Mutating a minibinder against an AraC-type DNA-binding protein

The target is an AraC-type DNA-binding protein from Candidatus Kryptonia.

Target sequence: MLLNKRNLENFIRGNISKQNFCVSEVADYFDVSVSYLYDFIAENYGTTLHKLIETYRLEKAIRLISEGVNFKNVCKECGYYRIRTFRGAFKRRLGISPLEFKRMLDENFEFKEKLVRNYLGILWDGVRGWCDDKV

Starting minibinder sequence: GIPRLRRQARAIKRALRRVRRTIGRLRKQIAAVKKNPKKKGAAAKLKRLKKQLSNAVDRQIYLIKKLLRVKRALKRALQ

Predicted complex (target, then binder):
Amino acid sequence: MLLNKRNLENFIRGNISKQNFCVSEVADYFDVSVSYLYDFIAENYGTTLHKLIETYRLEKAIRLISEGVNFKNVCKECGYYRIRTFRGAFKRRLGISPLEFKRMLDENFEFKEKLVRNYLGILWDGVRGWCDDKV
Amino acid sequence: GIPRLRRQARAIKRALRRVRRTIGRLRKQIAAVKKNPKKKGAAAKLKRLKKQLSNAVDRQIYLIKKLLRVKRALKRALQ
Repeated sequence: MLLNKRNLENFIRGNISKQNFCVSEVADYFDVSVSYLYDFIAENYGTTLHKLIETYRLEKAIRLISEGVNFKNVCKECGYYRIRTFRGAFKRRLGISPLEFKRMLDENFEFKEKLVRNYLGILWDGVRGWCDDKV
Repeated sequence: GIPRLRRQARAIKRALRRVRRTIGRLRKQIAAVKKNPKKKGAAAKLKRLKKQLSNAVDRQIYLIKKLLRVKRALKRALQ
């Protein structure tokens, strides 16, 4: 498969539910070295593969929570083996817990789309090429 | 420098605690109004409280963004 931003993003999105989704799997799919893959991601996103995968996992988590999916299923669908790991990643990247985020959505349902957009903006802050039209 | 960034982070954390308390108070007030929806002026009060809550949530989001940017700057400076 040709390595470019579109193909990489599509492959990551299709594989984030795999708990052990790893760099060698991505490098093999695109027929490139692990070293080349790291350089490509640093150049095009300004980050690491691990942080990019985490970003896509938490993006899916934000959307699933907004759709009313319970946290056990959100955790599973986003590739987290342990709910504690999911909670920690969510809090570290977004500044609030998944429960606080769900309460905010439930108590402010008329602003749901605004809230989702703003938290996706927080999540993607510092990743090259992010913009609000991706919400 | 690092000491300035740490002062900024502490100040933002204090502001976040204040806005979280405000949000909690507004949620309680909204719940109380909803218990007596037929009381005179309930709809107007509810609308006012929901607007205040929306403003507080906007403030919280702004402060979270600011804190995360300060934390990233600290991480870079501590390399």

All structures and changes in binding described here are computed predictions, and none has been checked by measurement.

Variant 1. Lys65Glu, in helix 2 of the binder, is computed to be unfavorable relative to the starting design. Lys65 rests against target Ile122, whereas the glutamate variant cannot be placed reliably on the target. One plausible cause is the new negative charge, which sits on a shorter side chain and may be poorly accommodated beside a hydrophobic residue. The starting design remains the incumbent, the best design so far and the basis for the next mutation.

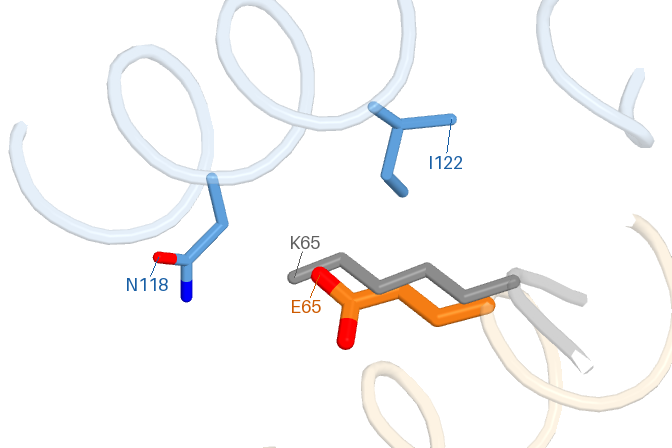
Lys65Glu near target Asn118 and Ile122, with the old side chain in gray, the new one in orange and target residues in blue. In every panel, a dashed line is a polar contact in that particular model; the text follows the consensus of the predictions, so the two can differ.

Variant 2. Arg27Leu, in helix 1, is inferior to the incumbent by the score. Arg27 lies against target Glu107 and forms a salt bridge with it, and with leucine the bound arrangement becomes uncertain. Leucine can pack but cannot pair with a carboxylate, which suggests that charge matters here.

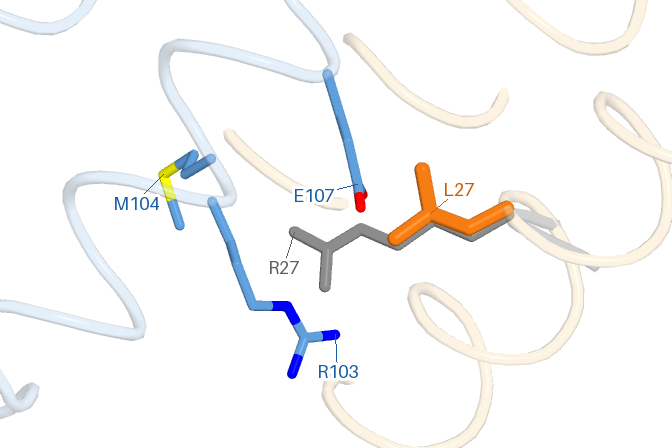
Arg27Leu, overlaid on the earlier design's pose, with target Arg103, Met104 and Glu107.

Variant 3. Arg20Lys, also in helix 1, is computed to be about neutral. Arg20 has no consistent partner in the incumbent, while the lysine forms a salt bridge with target Glu100. An exposed ion pair may gain little over the same charges surrounded by water, which could explain why the added contact brings no clear benefit. Arg20 stays.

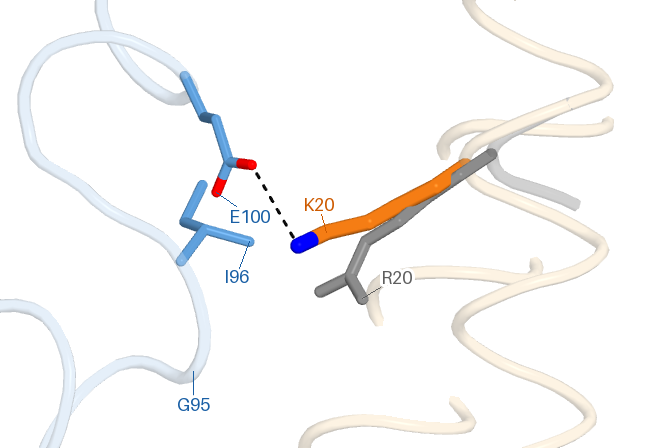
Arg20Lys with target Gly95, Ile96 and Glu100.

Variant 4. Leu53Ser, in helix 2, is roughly level with the incumbent by the score. Both leucine and serine only graze target Asn108. With so little contact, the size and polarity of this side chain seem to matter little in this design, and the mutation is not kept.

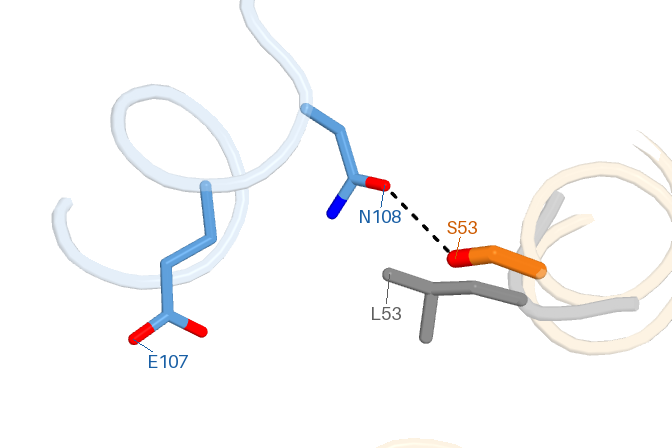
Leu53Ser beside target Glu107 and Asn108.

Variant 5. With Leu68Asn in helix 2, the design is expected to be a weaker binder. Leu68 makes a hydrophobic contact with target Leu94, and the asparagine variant yields no dependable model of the complex. An amide needs hydrogen-bond partners that a leucine side chain cannot supply, so a nonpolar residue probably suits this spot better. Leu68 is retained.

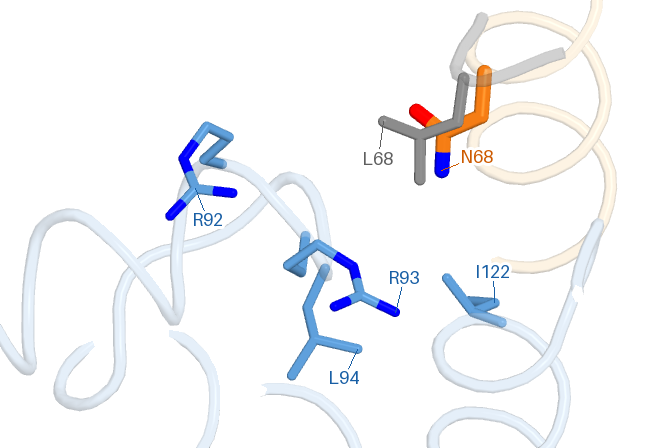
Leu68Asn with target Arg92, Arg93, Leu94 and Ile122.

Variant 6. Ile61Arg, in helix 2, is computed to be unfavorable. Ile61 sits against Leu115 and Asn118 on a target helix, but with arginine it is unclear how the binder docks. A long, charged side chain is probably hard to fit where a compact hydrophobic one lay. The starting design is still the incumbent.

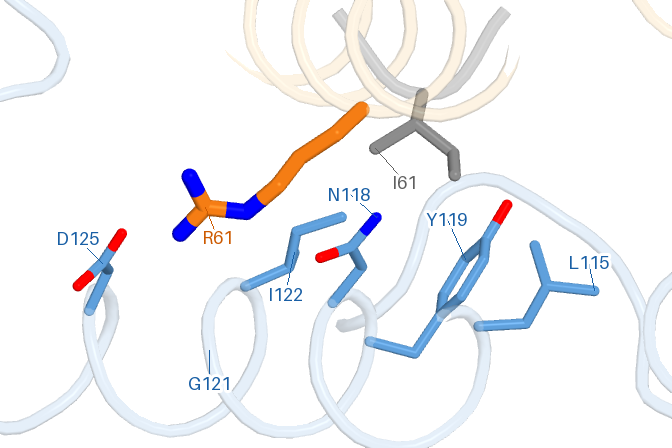
Ile61Arg among target Leu115, Asn118, Tyr119 and Ile122.

Variant 7. Lys65Gly, in helix 2, is far superior by the score. Where lysine leaned on target Ile122, glycine hardly reaches it, and contacts shift elsewhere. Binder Arg27 gains a salt bridge with target Glu100 and packing against target Arg103, while binder Ile64 gains target Gly95 and loses target Tyr119. Glycine usually costs helix stability, but removing the long side chain may let the binder settle into a better position. This variant becomes the incumbent.

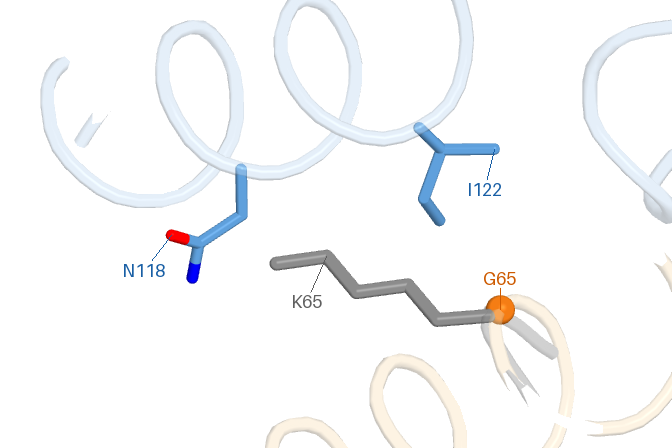
Lys65Gly beside target Asn118 and Ile122.

Variant 8. Arg27Glu, in helix 1, is computed to be strongly unfavorable against the new incumbent. Arg27 now bridges target Glu100 and Glu107, and lies against target Arg103 despite their shared positive charge. With glutamate, no trustworthy binding mode emerges. Two attractions have probably turned into repulsions, and Arg27 is kept.

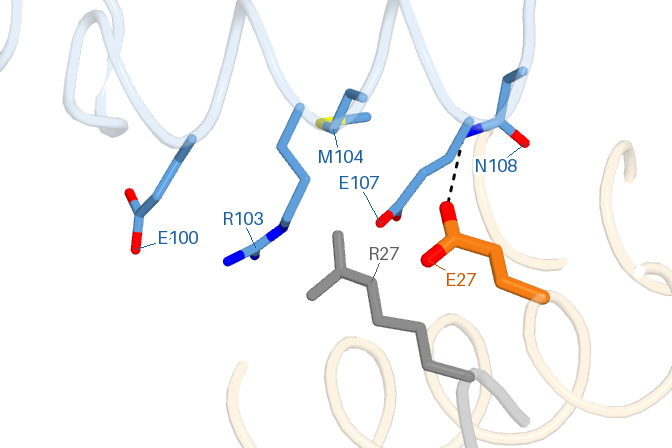
Arg27Glu with target Glu100, Arg103, Met104 and Glu107.

Variant 9. Arg27Asp, at the same site, is expected to give a much weaker binder. The arginine's salt bridges to target Glu100 and Glu107 are no longer possible, and the placement of the binder is again uncertain. Leucine and both acidic residues have fared worse than arginine, which points to a need for positive charge near these glutamates. The incumbent stands.

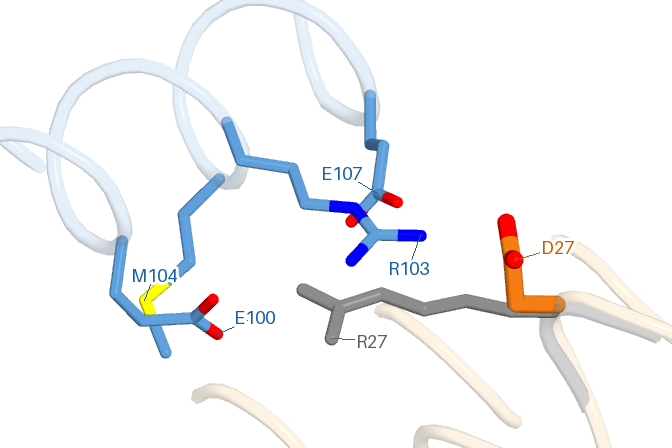
Arg27Asp, overlaid on the earlier design's pose, with target Glu100, Arg103, Met104 and Glu107.

Variant 10. Asp58Arg, in helix 2, is far inferior by the score. Asp58 forms a salt bridge with target Lys114, whereas the arginine variant has no well-defined position on the target. Placing a positive charge beside that lysine is the likely problem, and the mutation is dropped.

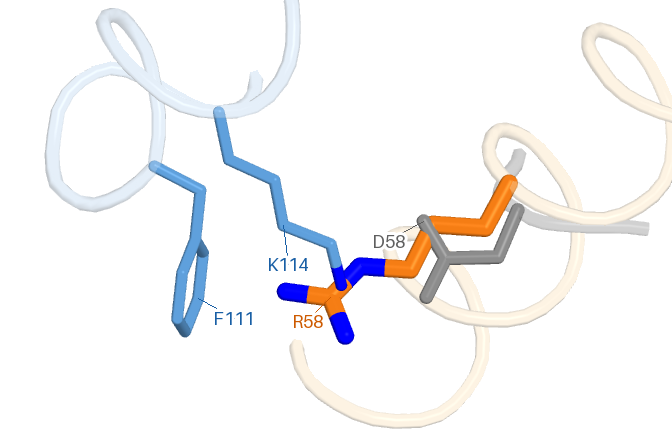
Asp58Arg, overlaid on the earlier design's pose, with target Phe111 and Lys114.

Variant 11. Asp58Phe, at the same site, is computed to be favorable. The salt bridge is lost, and the ring instead packs against target Phe111, Lys114 and Leu115. Binder Val57 also gains contact with target Met104, and binder Arg69 and Arg72 come to rest against target Asp125. Lysine has a hydrocarbon stem beneath its charge, so it and its neighbors appear to form a hydrophobic patch that rewards a ring more than an ion pair. Phe58 joins Gly65 in the incumbent.

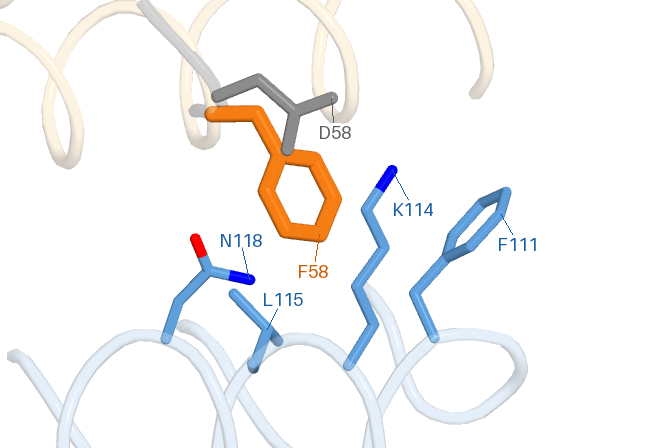
Asp58Phe with target Phe111, Lys114, Leu115 and Asn118.

Variant 12. Ile64Gly, in helix 2, is expected to make a much weaker binder. Ile64 lies against target Gly95 and Ile122, while glycine holds no consistent contact, and binder Leu53 also loses its packing against target Glu107. Removing this side chain probably leaves a gap in the interface and may loosen the helix. Ile64 stays.

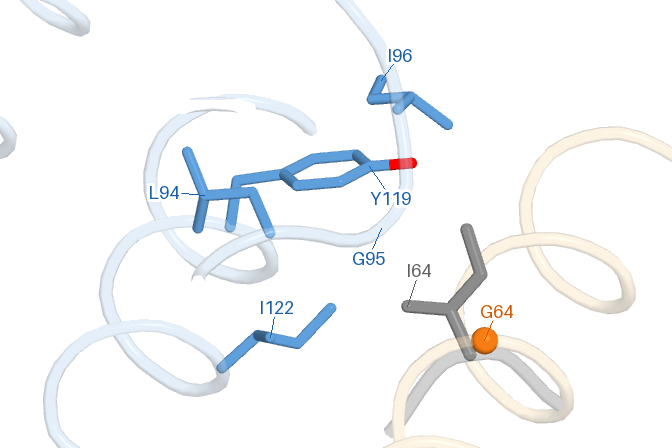
Ile64Gly with target Leu94, Gly95, Ile96, Tyr119 and Ile122.

Variant 13. Phe58His, in helix 2, is computed to be strongly unfavorable. Histidine keeps the contact with target Lys114 but loses those with target Phe111 and Leu115. Its smaller, more polar ring seems unable to cover the hydrophobic patch, so aromatic character alone is apparently not enough. Phe58 is retained.

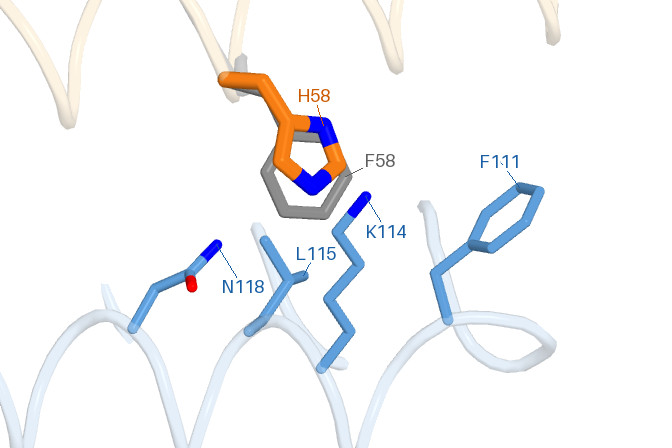
Phe58His beside target Phe111, Lys114, Leu115 and Asn118.

Variant 14. Ile64Thr, in helix 2, is about equal to the incumbent by the score. Threonine still meets target Gly95, though no longer target Ile122. Set beside the glycine result, this suggests that a side chain able to reach the target loop at Gly95 matters more than a fully hydrophobic one. With no clear gain, the incumbent keeps isoleucine.

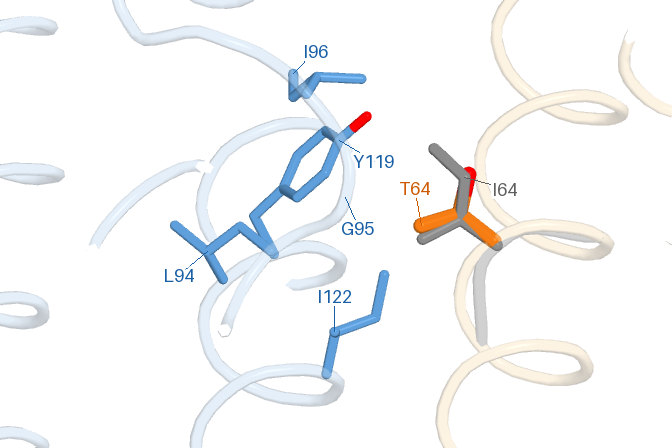
Ile64Thr with target Leu94, Gly95, Ile96, Tyr119 and Ile122.

Variant 15. With Val57His in helix 2, the design is expected to be a stronger binder. Histidine preserves valine's packing against target Met104 and adds hydrogen bonds to target Glu107 and Asn108. Elsewhere, binder Ile64 regains target Tyr119, and binder Arg69 stops packing against target Asp125. The benefit plausibly comes from a ring that can both pack and hydrogen-bond where nonpolar and polar target residues meet. His57 is carried forward with Phe58 and Gly65.

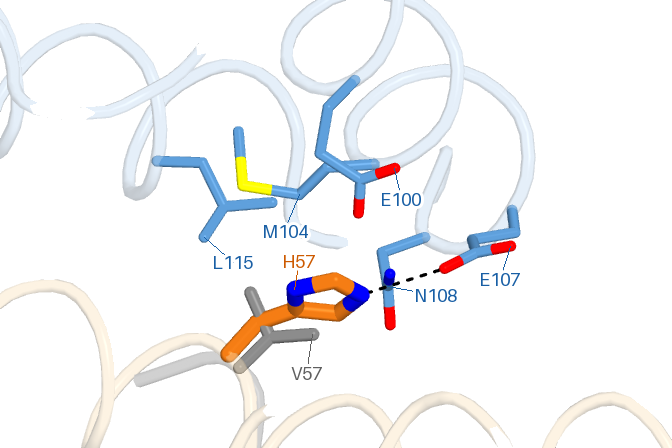
Val57His with target Met104, Glu107, Asn108 and their neighbors.

Variant 16. Arg21Lys, in helix 1, is computed to make little difference. Neither side chain engages the target consistently, as fits a position outside the interface. Binder Arg20 is no longer close to the like charge of target Lys91, but this brings no evident advantage, and the mutation is not adopted.

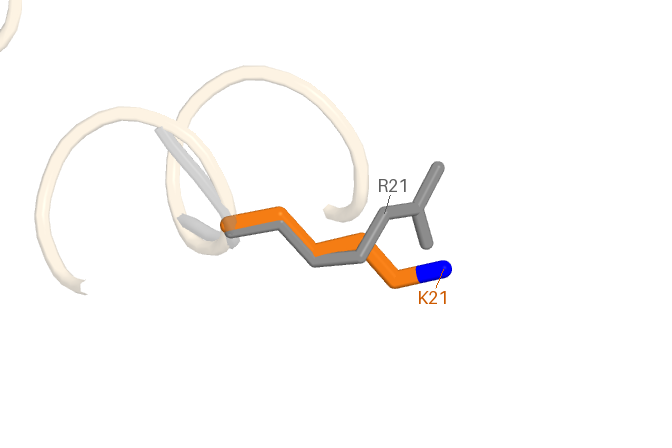
Arg21Lys, with no target residue near enough to be drawn.

Variant 17. Phe58Trp, in helix 2, is expected to bind about as well as the incumbent. Tryptophan keeps target Lys114 and Leu115 and trades target Phe111 for Asn118. Binder Ser54 gains a hydrogen bond to target Asn108 but leaves target Phe111. Binder His57 loses its own bond to that asparagine, and binder Ile61 loses target Asn118. The larger ring seems to fit through rearrangements that roughly cancel, so Phe58 remains.

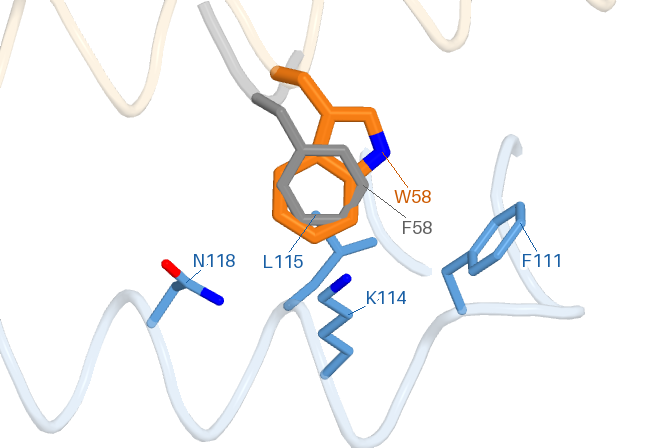
Phe58Trp with target Phe111, Lys114, Leu115 and Asn118.

Variant 18. Ser54Gln, in helix 2, is essentially tied with the incumbent by the score. Glutamine touches target Phe111 as serine did, while binder Phe58 loses its contact with that ring. The longer side chain may simply take over some of the surface that Phe58 covered. Ser54 stays.

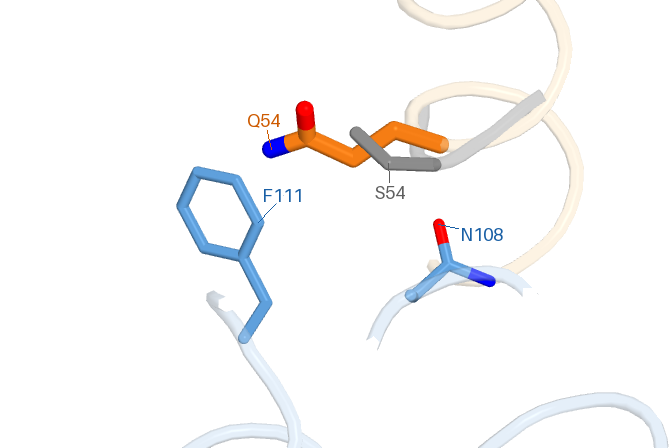
Ser54Gln beside target Asn108 and Phe111.

Variant 19. Phe58Leu, in helix 2, is computed to be unfavorable. Leucine reaches target Lys114 and Leu115 but not Phe111. Binder Ser54 gains a backbone hydrogen bond with target Asn108, and binder Arg20 loses its hydrogen bond to the backbone of target Gly95. Since tryptophan also gives up Phe111 without a penalty, leucine's smaller hydrophobic surface is a likelier cause than that contact alone. The incumbent is unchanged.

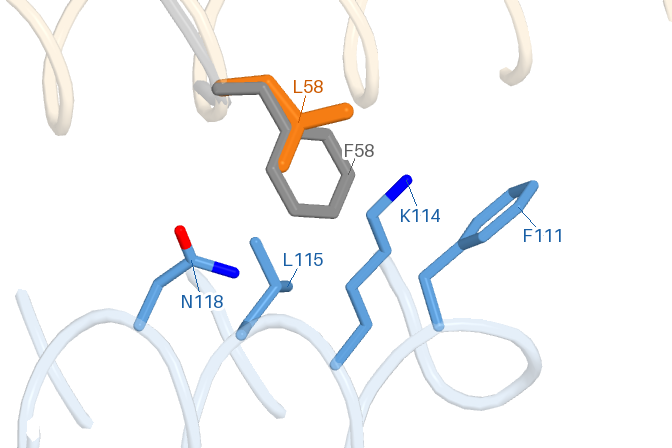
Phe58Leu with target Phe111, Lys114, Leu115 and Asn118.

The best design overall is variant 15, which combines Val57His, Asp58Phe and Lys65Gly and is expected to be a much stronger binder than the starting design. Its interface is modelled with confidence.

Final sequence: GIPRLRRQARAIKRALRRVRRTIGRLRKQIAAVKKNPKKKGAAAKLKRLKKQLSNAHFRQIYLIGKLLRVKRALKRALQ

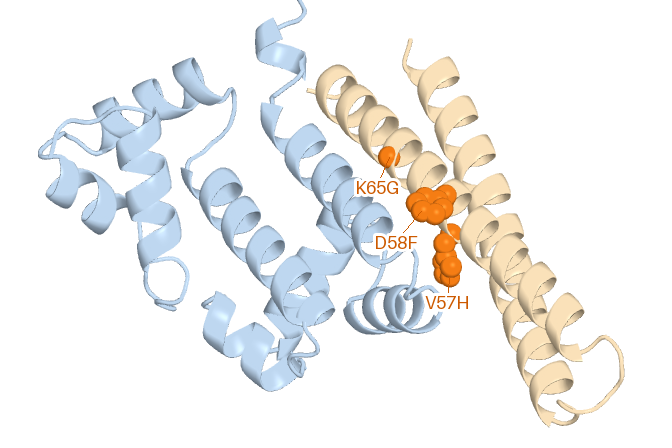
The whole final complex, with the target in pale blue, the binder in pale orange and the side chains that differ from the start as orange spheres.

Against this target, the predictions favor a binder whose helix 2 presents a mostly hydrophobic stripe. Position 58 does best with a large, hydrophobic aromatic ring, phenylalanine or tryptophan, over target Lys114 and Leu115. Binder Ile61 meets target Asn118 and Tyr119, and binder Leu68 meets target Leu94. Position 64 appears to need a side chain that reaches target Gly95, with isoleucine and threonine both serving. At position 65, glycine is preferred to either charged residue tested, perhaps because it leaves room beside target Ile122.

Around that stripe, the predictions favor matched polar contacts. Histidine at binder position 57 packs against target Met104 while hydrogen-bonding to Glu107 and Asn108, and arginine at position 27 pairs with target Glu100 and Glu107. Binder Arg69 and Arg72 also form modelled salt bridges with target Asp125, although no mutation tests their value. The substitutions tried at positions 20, 21, 53 and 54 are computed to matter little.

The choices predicted to weaken binding are leucine or an acidic residue at binder position 27, arginine at 58 or 61, a smaller side chain in place of Phe58, glycine at 64, glutamate at 65 and asparagine at 68.